# Designing a minibinder for a bdelloid calponin-homology domain protein

The target is a calponin-homology (CH) domain-containing protein from Bdelloidea.

Target sequence: MALNRAVSAKKASKRDSEVEKKAQEWIEAVIREKFPEGLYEDALKDGIILCKLMNTLQPGSIPKIHTTGGPIKLRENIGLFQDAARKYGLDGNEVFQAVDLYDKHDIPQVTLCIYALGRLAQKNNFSGPQLAHN

Starting binder sequence: NIIKEILRTQIKIVSTLQRITYDIGFEAEEAGKDGEEAVKILMDVLTILLRIKHKLYIELDQQ

Modelled complex:
């Protein structure tokens, strides 16, 4: 009982608006586009922004991003992002599961993935904006 | 390491199934109302395949 409450409280406390704001600002700086109006997770949900991020970090990694179409076509963007992120060097546990974003099951995990990409971009000498407390 | 090779093969199989599911799904979406039931089923299939792929990558990293 007490252990399960502590674990649940730990998960609930992991969403942090300042951490998400910094992740959003980094992505916007890298892709040179602003998030659309609305919630952070809603802007990321169709995978388009995340695919553009990967194409900037590693040009050509996602040749076709689906910007129109039904839910299956947009769901492929998330899969394409996951594959590109793994190829770029993220460990499997650093890549969020599709349901974490699409069903909003774990938005903190999505944000942790973005921060892992920022760290890896620094390690890979990405010449653009850096995700840091700088 | 033979376990890593098995896991990589399983990931390739899942990725091939994903590609097939996407291709059928795109056709089902283009069919509009006539494809609506197929889209729902294929979304569930994609959810399962993505979950399996995620678990396979975690297992591969642990080898």
């Amino acid at each position: 009982m007490a252990l399960n409450r502590a674990v649940s409280a730990k998960k609930a406390s992991k969403r942090d608006s300042e951490v998400e704001k910094k992740a959003q600002e980094w992505i916007e700086a890298v892709i040179r586009e602003k998030f659309p109006e609305g919630l952070y997770e809603d802007a990321l949900k169709d995978g388009i922004i995340l695919c553009k991020l990967m194409n900037t970090l590693q040009p050509g990694s996602i040749p076709k991003i689906h910007t129109t179409g039904g839910p299956i076509k947009l769901r492929e963007n998330i899969g394409l992002f996951q594959d590109a992120a793994r190829k770029y060097g993220l460990d499997g546990n650093e890549v969020f599961q599709a349901v974490d974003l699409y069903d909003k099951h774990d938005i903190p995990q999505v944000t942790l993935c973005i921060y892992a990409l920022g760290r890896l971009a620094q390690k890979n000498n990405f010449s653009g904006p850096q995700l840091a407390h700088n | 390491n033979i376990i890593k090779e098995i896991l990589r093969t399983q990931i390739k199989i899942v990725s091939t199934l994903q590609r097939i599911t996407y291709d059928i799904g795109f056709e089902a979406e283009e069919a509009g109302k006539d494809g609506e039931e197929a889209v729902k089923i294929l979304m569930d299939v994609l959810t399962i395949l993505l979950r399996i792929k995620h678990k396979l990558y975690i297992e591969l990293d642990q080898q």

Every structure and binding outcome here is a computed prediction, and none has been measured in an experiment.

## Helix 2's far end and helix 1's contact face

Q: Binder Y57, on helix 2, rests against target R86. If we make Y57H, do we lose affinity?

A: No, predicted affinity rises, and this candidate becomes the parent sequence, the one on which further substitutions are made. H57 also lies against target R86, so the contacts do not explain the gain.

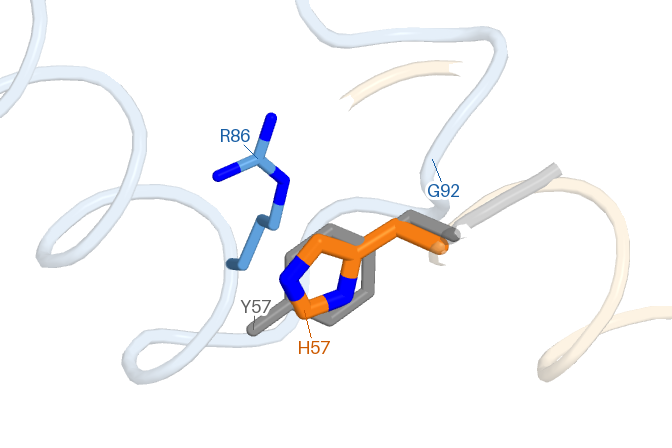
Y57H near target R86 and G92, with the old side chain gray, the new one orange and target residues blue. Dashes in these pictures mark polar contacts in a single prediction; the text counts only contacts that most of the models share.

Q: Binder G25, on helix 1, grazes target I72. Does G25F favour or disfavour binding?

A: It strongly disfavours predicted binding, so G25 stays. The candidate cannot be placed reliably on the target, possibly because there is too little room for a ring here.

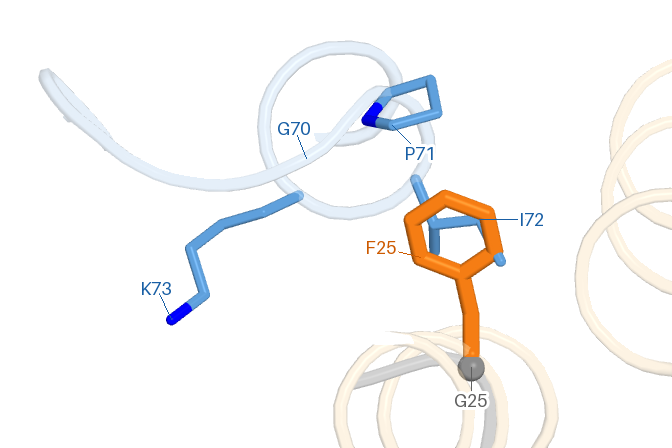
G25F laid onto the parent's pose, beside target G70, P71, I72 and K73.

Q: Binder K55, on helix 2, has no lasting contact with the target. With K55N, would the complex be more or less stable?

A: More stable, by prediction, and K55N joins the parent sequence. N55 makes no consistent contact either, leaving the improvement unexplained.

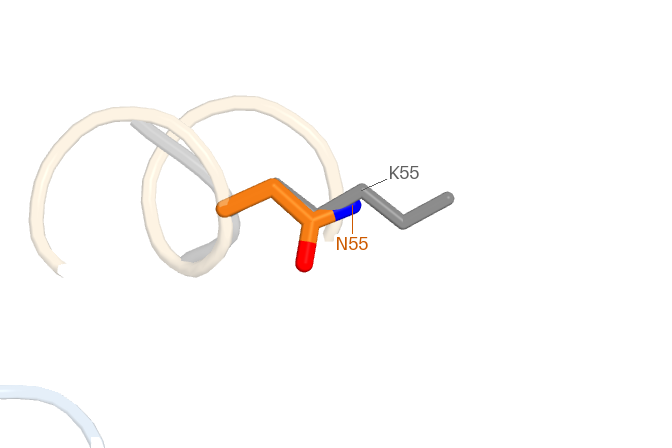
K55N, with no target residue close enough to draw.

## Around target I72 and R86

Q: Binder L46, on helix 2, sits against target I72. What is the binding consequence of L46I?

A: Greatly reduced binding is predicted, and L46 stays. No dependable bound arrangement emerges. Isoleucine branches closer to the backbone than leucine, which may spoil the fit or weaken the helix.

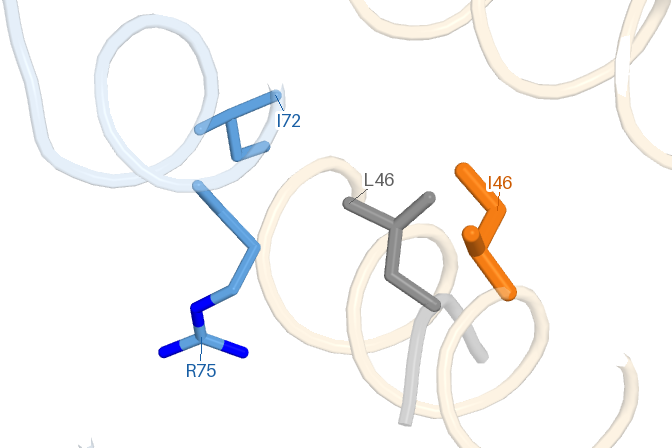
L46I laid onto the parent's pose, beside target I72 and R75.

Q: Binder E29, on helix 1, touches target G70 and I72 and hydrogen-bonds to the I72 backbone. What verdict would you give E29K?

A: Very unfavourable; predicted binding drops sharply, and E29 stays. K29 touches target G69 instead, the hydrogen bond disappears, and binder F26 loses contact with target I72. The target backbone probably needs a hydrogen-bond acceptor here, which lysine's side chain cannot supply.

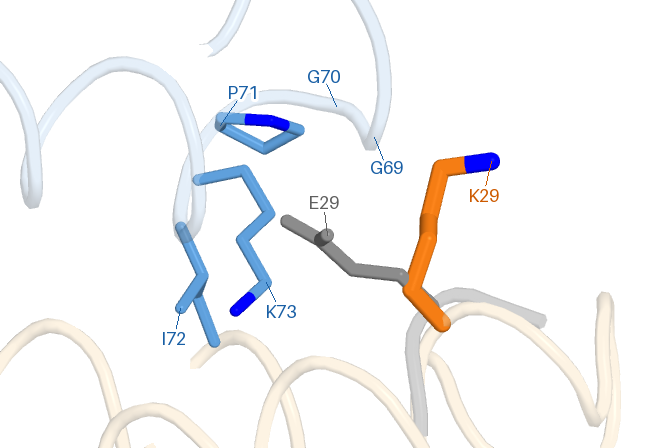
E29K beside target G69, G70, P71, I72 and K73.

Q: Binder H57 leans on target R86. If we restore tyrosine with H57Y, do we lose affinity?

A: Yes, predicted affinity falls, so H57 stays. Y57 still meets target R86. The preference for histidine thus holds with N55 present, though the contacts offer no reason for it.

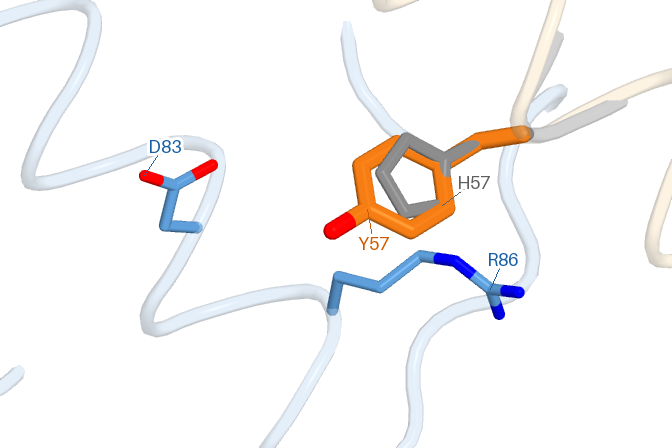
H57Y beside target D83 and R86.

## The middle of the interface

Q: Binder L50, on helix 2, only brushes target G79, Q82 and A98. Does L50D favour or disfavour binding?

A: It strongly favours predicted binding, and L50D enters the parent sequence. D50 sits against target A98 and hydrogen-bonds to its backbone and to target Q82. Binder L46 gains contact with target R75 and binder T47 with target V99, while binder L42 eases away from target I72. The likely benefit is that directed polar bonds replace a loose hydrophobic contact.

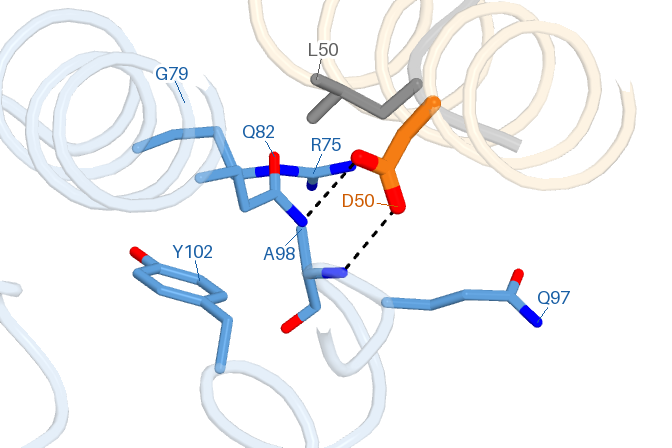
L50D among target R75, G79, Q82, Q97, A98 and Y102.

Q: Binder G25 lies just within reach of target I72. With G25V, would the complex be more or less stable?

A: Less stable in the prediction, so G25 stays. V25 presses on target I72, and binder Y22 reaches target R75. However, binder R19 loses its salt bridge to target E76, and binder F26 and M43 lose contact with target I72 and P71, respectively. As with phenylalanine, added bulk may disturb a close fit.

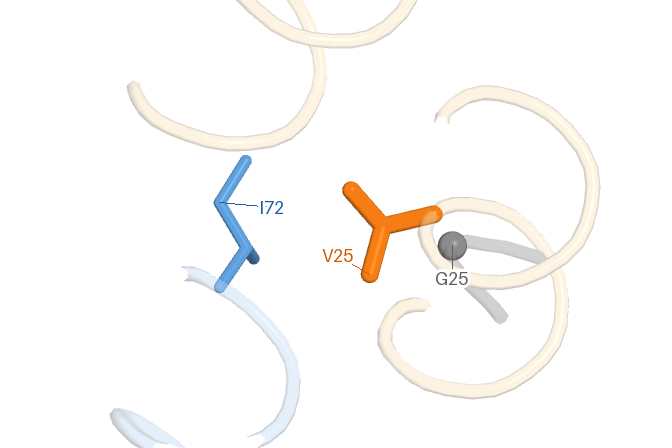
G25V beside target I72.

## The periphery

Q: Binder R8, early in helix 1, makes no persistent target contact. What is the binding consequence of R8K?

A: Predicted binding is essentially unaltered, and the parent sequence keeps R8. K8 does not engage the target either, and preserving the charge at such a position probably changes little.

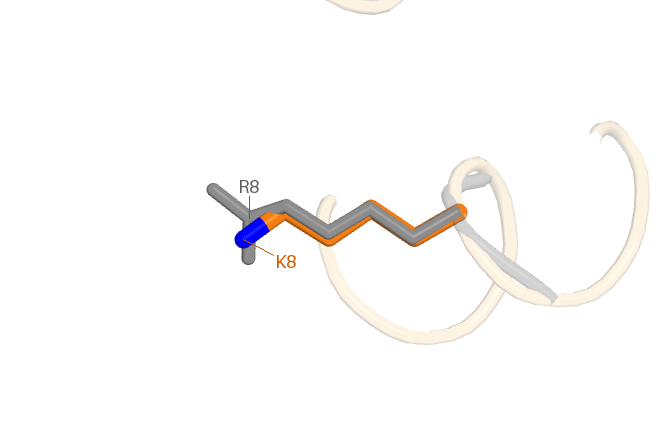
R8K, with no target residue near enough to show.

Q: Binder D61, at the end of helix 2, hydrogen-bonds to the backbone of target G92 but lies near the like charge of target D91. What verdict would you give D61S?

A: Neutral; computed binding is flat, and D61 stays. S61 only skims target G92. Relief from repulsion may offset the lost hydrogen bond.

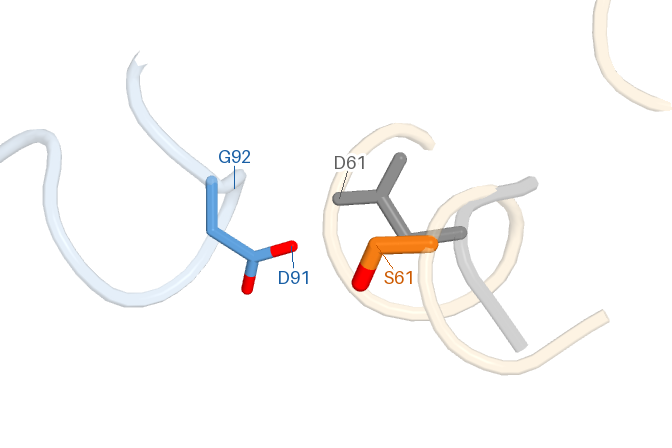
D61S beside target D91 and G92.

## Polar contacts along both helices

Q: Binder D50 touches target A98 and hydrogen-bonds to its backbone and to target Q82. If we make D50T, do we lose affinity?

A: Yes, modelled affinity falls, and D50 stays. T50 loses both bonds and makes only glancing contact with target R75 and A98. Polarity alone seems insufficient: the site probably suits the reach and acceptor oxygens of aspartate's carboxylate, a group that threonine and leucine both lack.

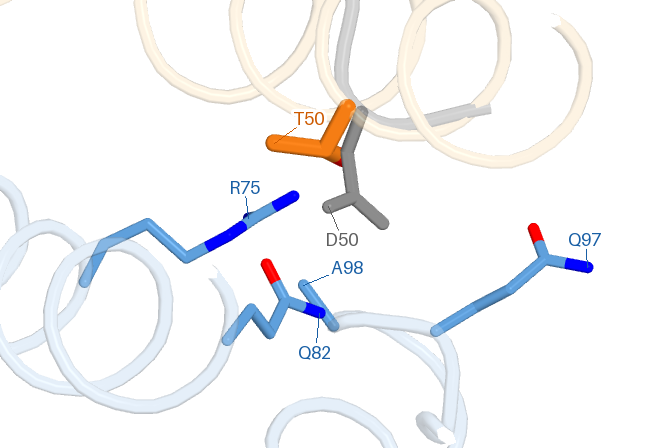
D50T among target R75, Q82, Q97 and A98.

Q: Binder Y22, on helix 1, lies against target E76. Does Y22F favour or disfavour binding?

A: It is predicted to do neither, so Y22 stays. F22 keeps that contact and adds target R75, suggesting that the hydroxyl is dispensable.

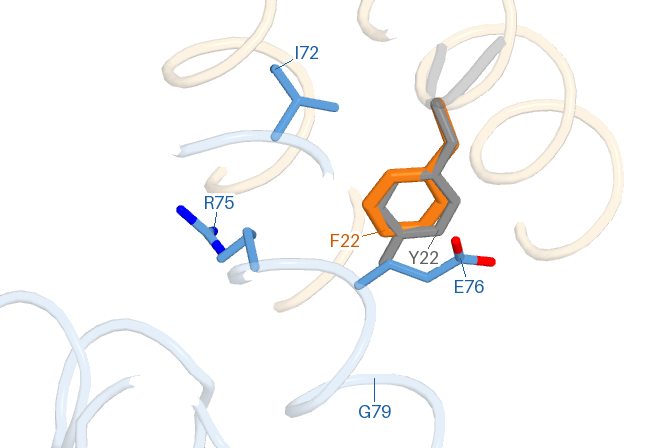
Y22F beside target I72, R75, E76 and G79.

Q: Binder D61 bonds to the backbone of target G92, close to the negative target D91. With D61L, would the complex be more or less stable?

A: About equally stable, as modelled, and D61 stays. L61 settles against target D91 and N93, while binder I58 loses contact with target G92. As with serine, gains and losses may cancel.

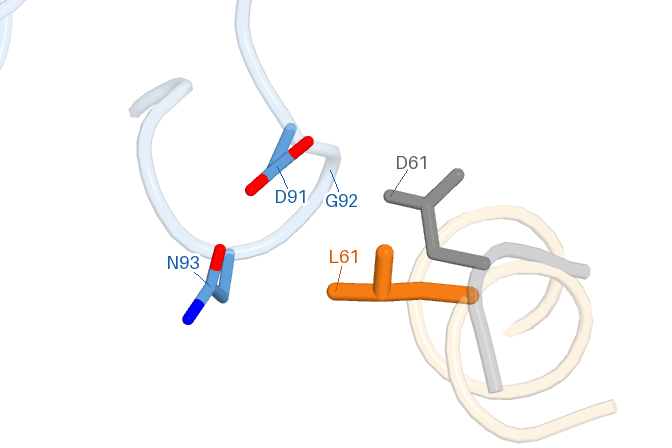
D61L beside target D91, G92 and N93.

Q: Binder R19, on helix 1, forms a salt bridge with target E76. What is the binding consequence of R19M?

A: Binding is expected to be about the same, and R19 stays. M19 scarcely reaches target E76. The salt bridge apparently contributes little, perhaps because water competes for both charges.

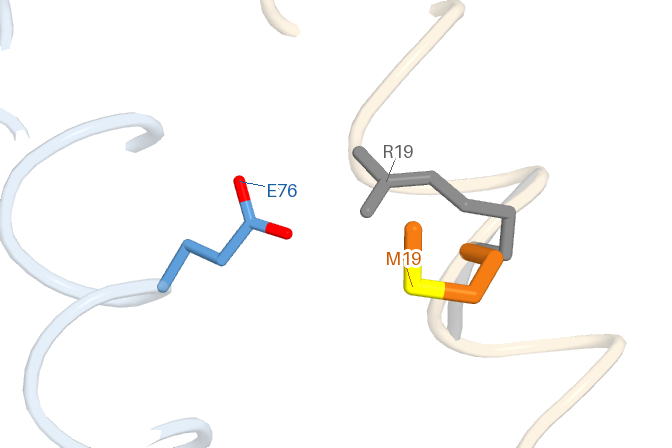
R19M beside target E76.

## The contact face of helix 2

Q: Binder M43 nestles among target P71, I72, R75 and Y102. What verdict would you give M43W?

A: Neutral; predicted binding holds level, and M43 stays. W43 keeps the same partners and adds a hydrogen bond from its backbone to target R75, while binder E29 gains one to the backbone of target K73. The site seems to have room for a large ring, but the extra bonds bring no evident advantage.

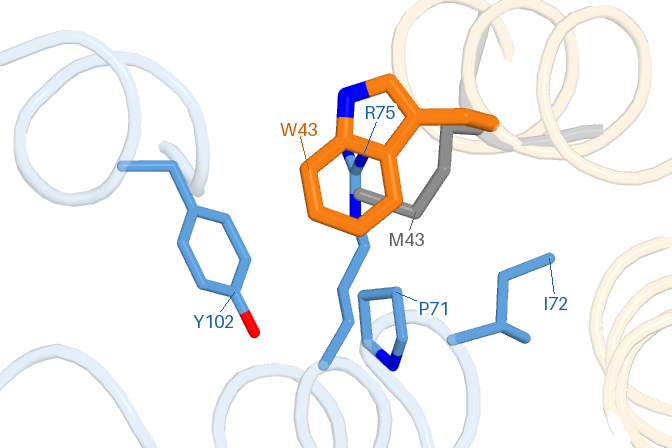
M43W among target P71, I72, R75 and Y102.

Q: Binder K53 forms a salt bridge with target D83 but sits near the positive target R86. If we make K53Q, do we lose affinity?

A: No, predicted affinity is kept, though the parent sequence retains K53. Q53 makes only faint contact with target R86. Removing the charge probably removes an attraction and a repulsion together.

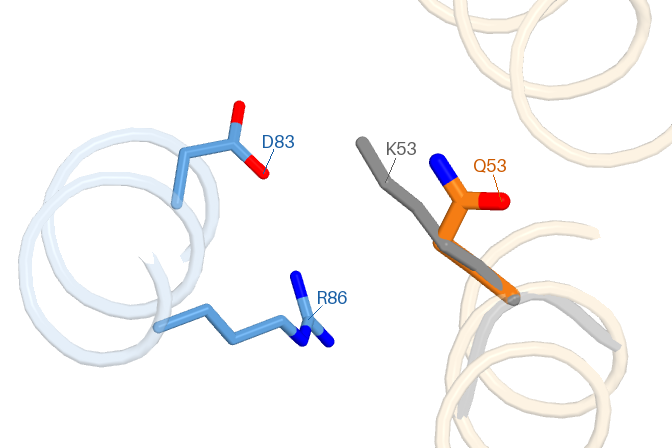
K53Q beside target D83 and R86.

Q: Binder L42 now has only marginal contact with target I72. Does L42A favour or disfavour binding?

A: Neither, according to the prediction, and L42 stays. A42 grazes target I72 too, so the longer side chain appears to add little.

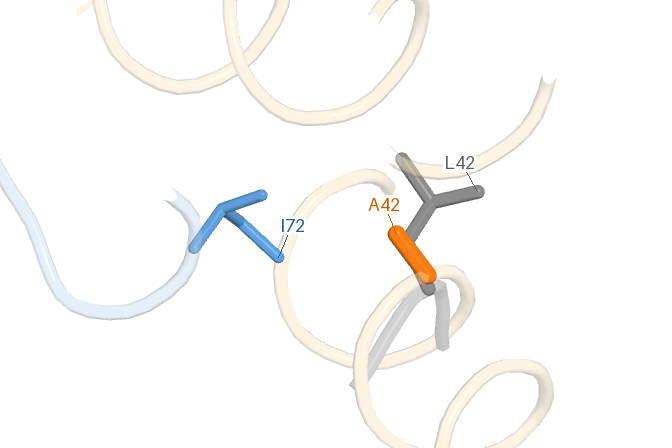
L42A beside target I72.

## The interface as a whole

The candidate with the best predicted binding is L50D/K55N/Y57H. It is modelled with confidence and is a large improvement on the starting design.

Final binder sequence: NIIKEILRTQIKIVSTLQRITYDIGFEAEEAGKDGEEAVKILMDVLTILDRIKHNLHIELDQQ

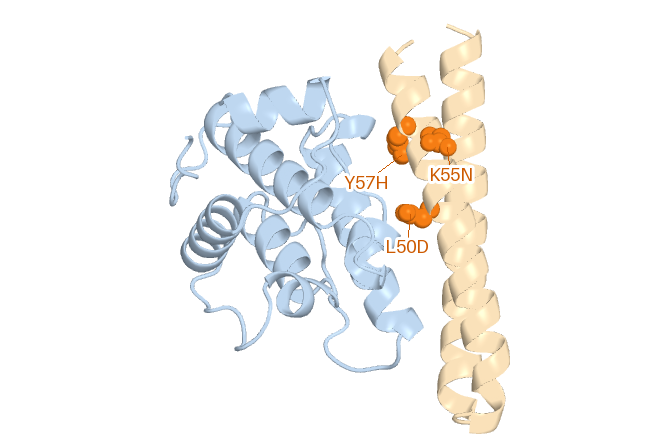
The final complex, with the target pale blue, the binder pale orange and the L50D/K55N/Y57H side chains as orange spheres.

The predictions favour a binder that surrounds target I72 with hydrophobic side chains, here F26, V39, M43 and L46, while binder E29 accepts a hydrogen bond from that residue's backbone. In the middle of the interface, they favour aspartate at binder position 50, bonding to target Q82 and the A98 backbone. They also prefer histidine to tyrosine at binder position 57 and asparagine to lysine at 55, for reasons the contacts do not reveal.

Binder positions 8, 19, 22, 42, 43, 53 and 61 tolerate the substitutions tried, each made singly, even where a salt bridge is lost. The changes the predictions warn against are added bulk at binder position 25, lysine at 29, isoleucine at 46, and leucine or threonine in place of the carboxylate at 50.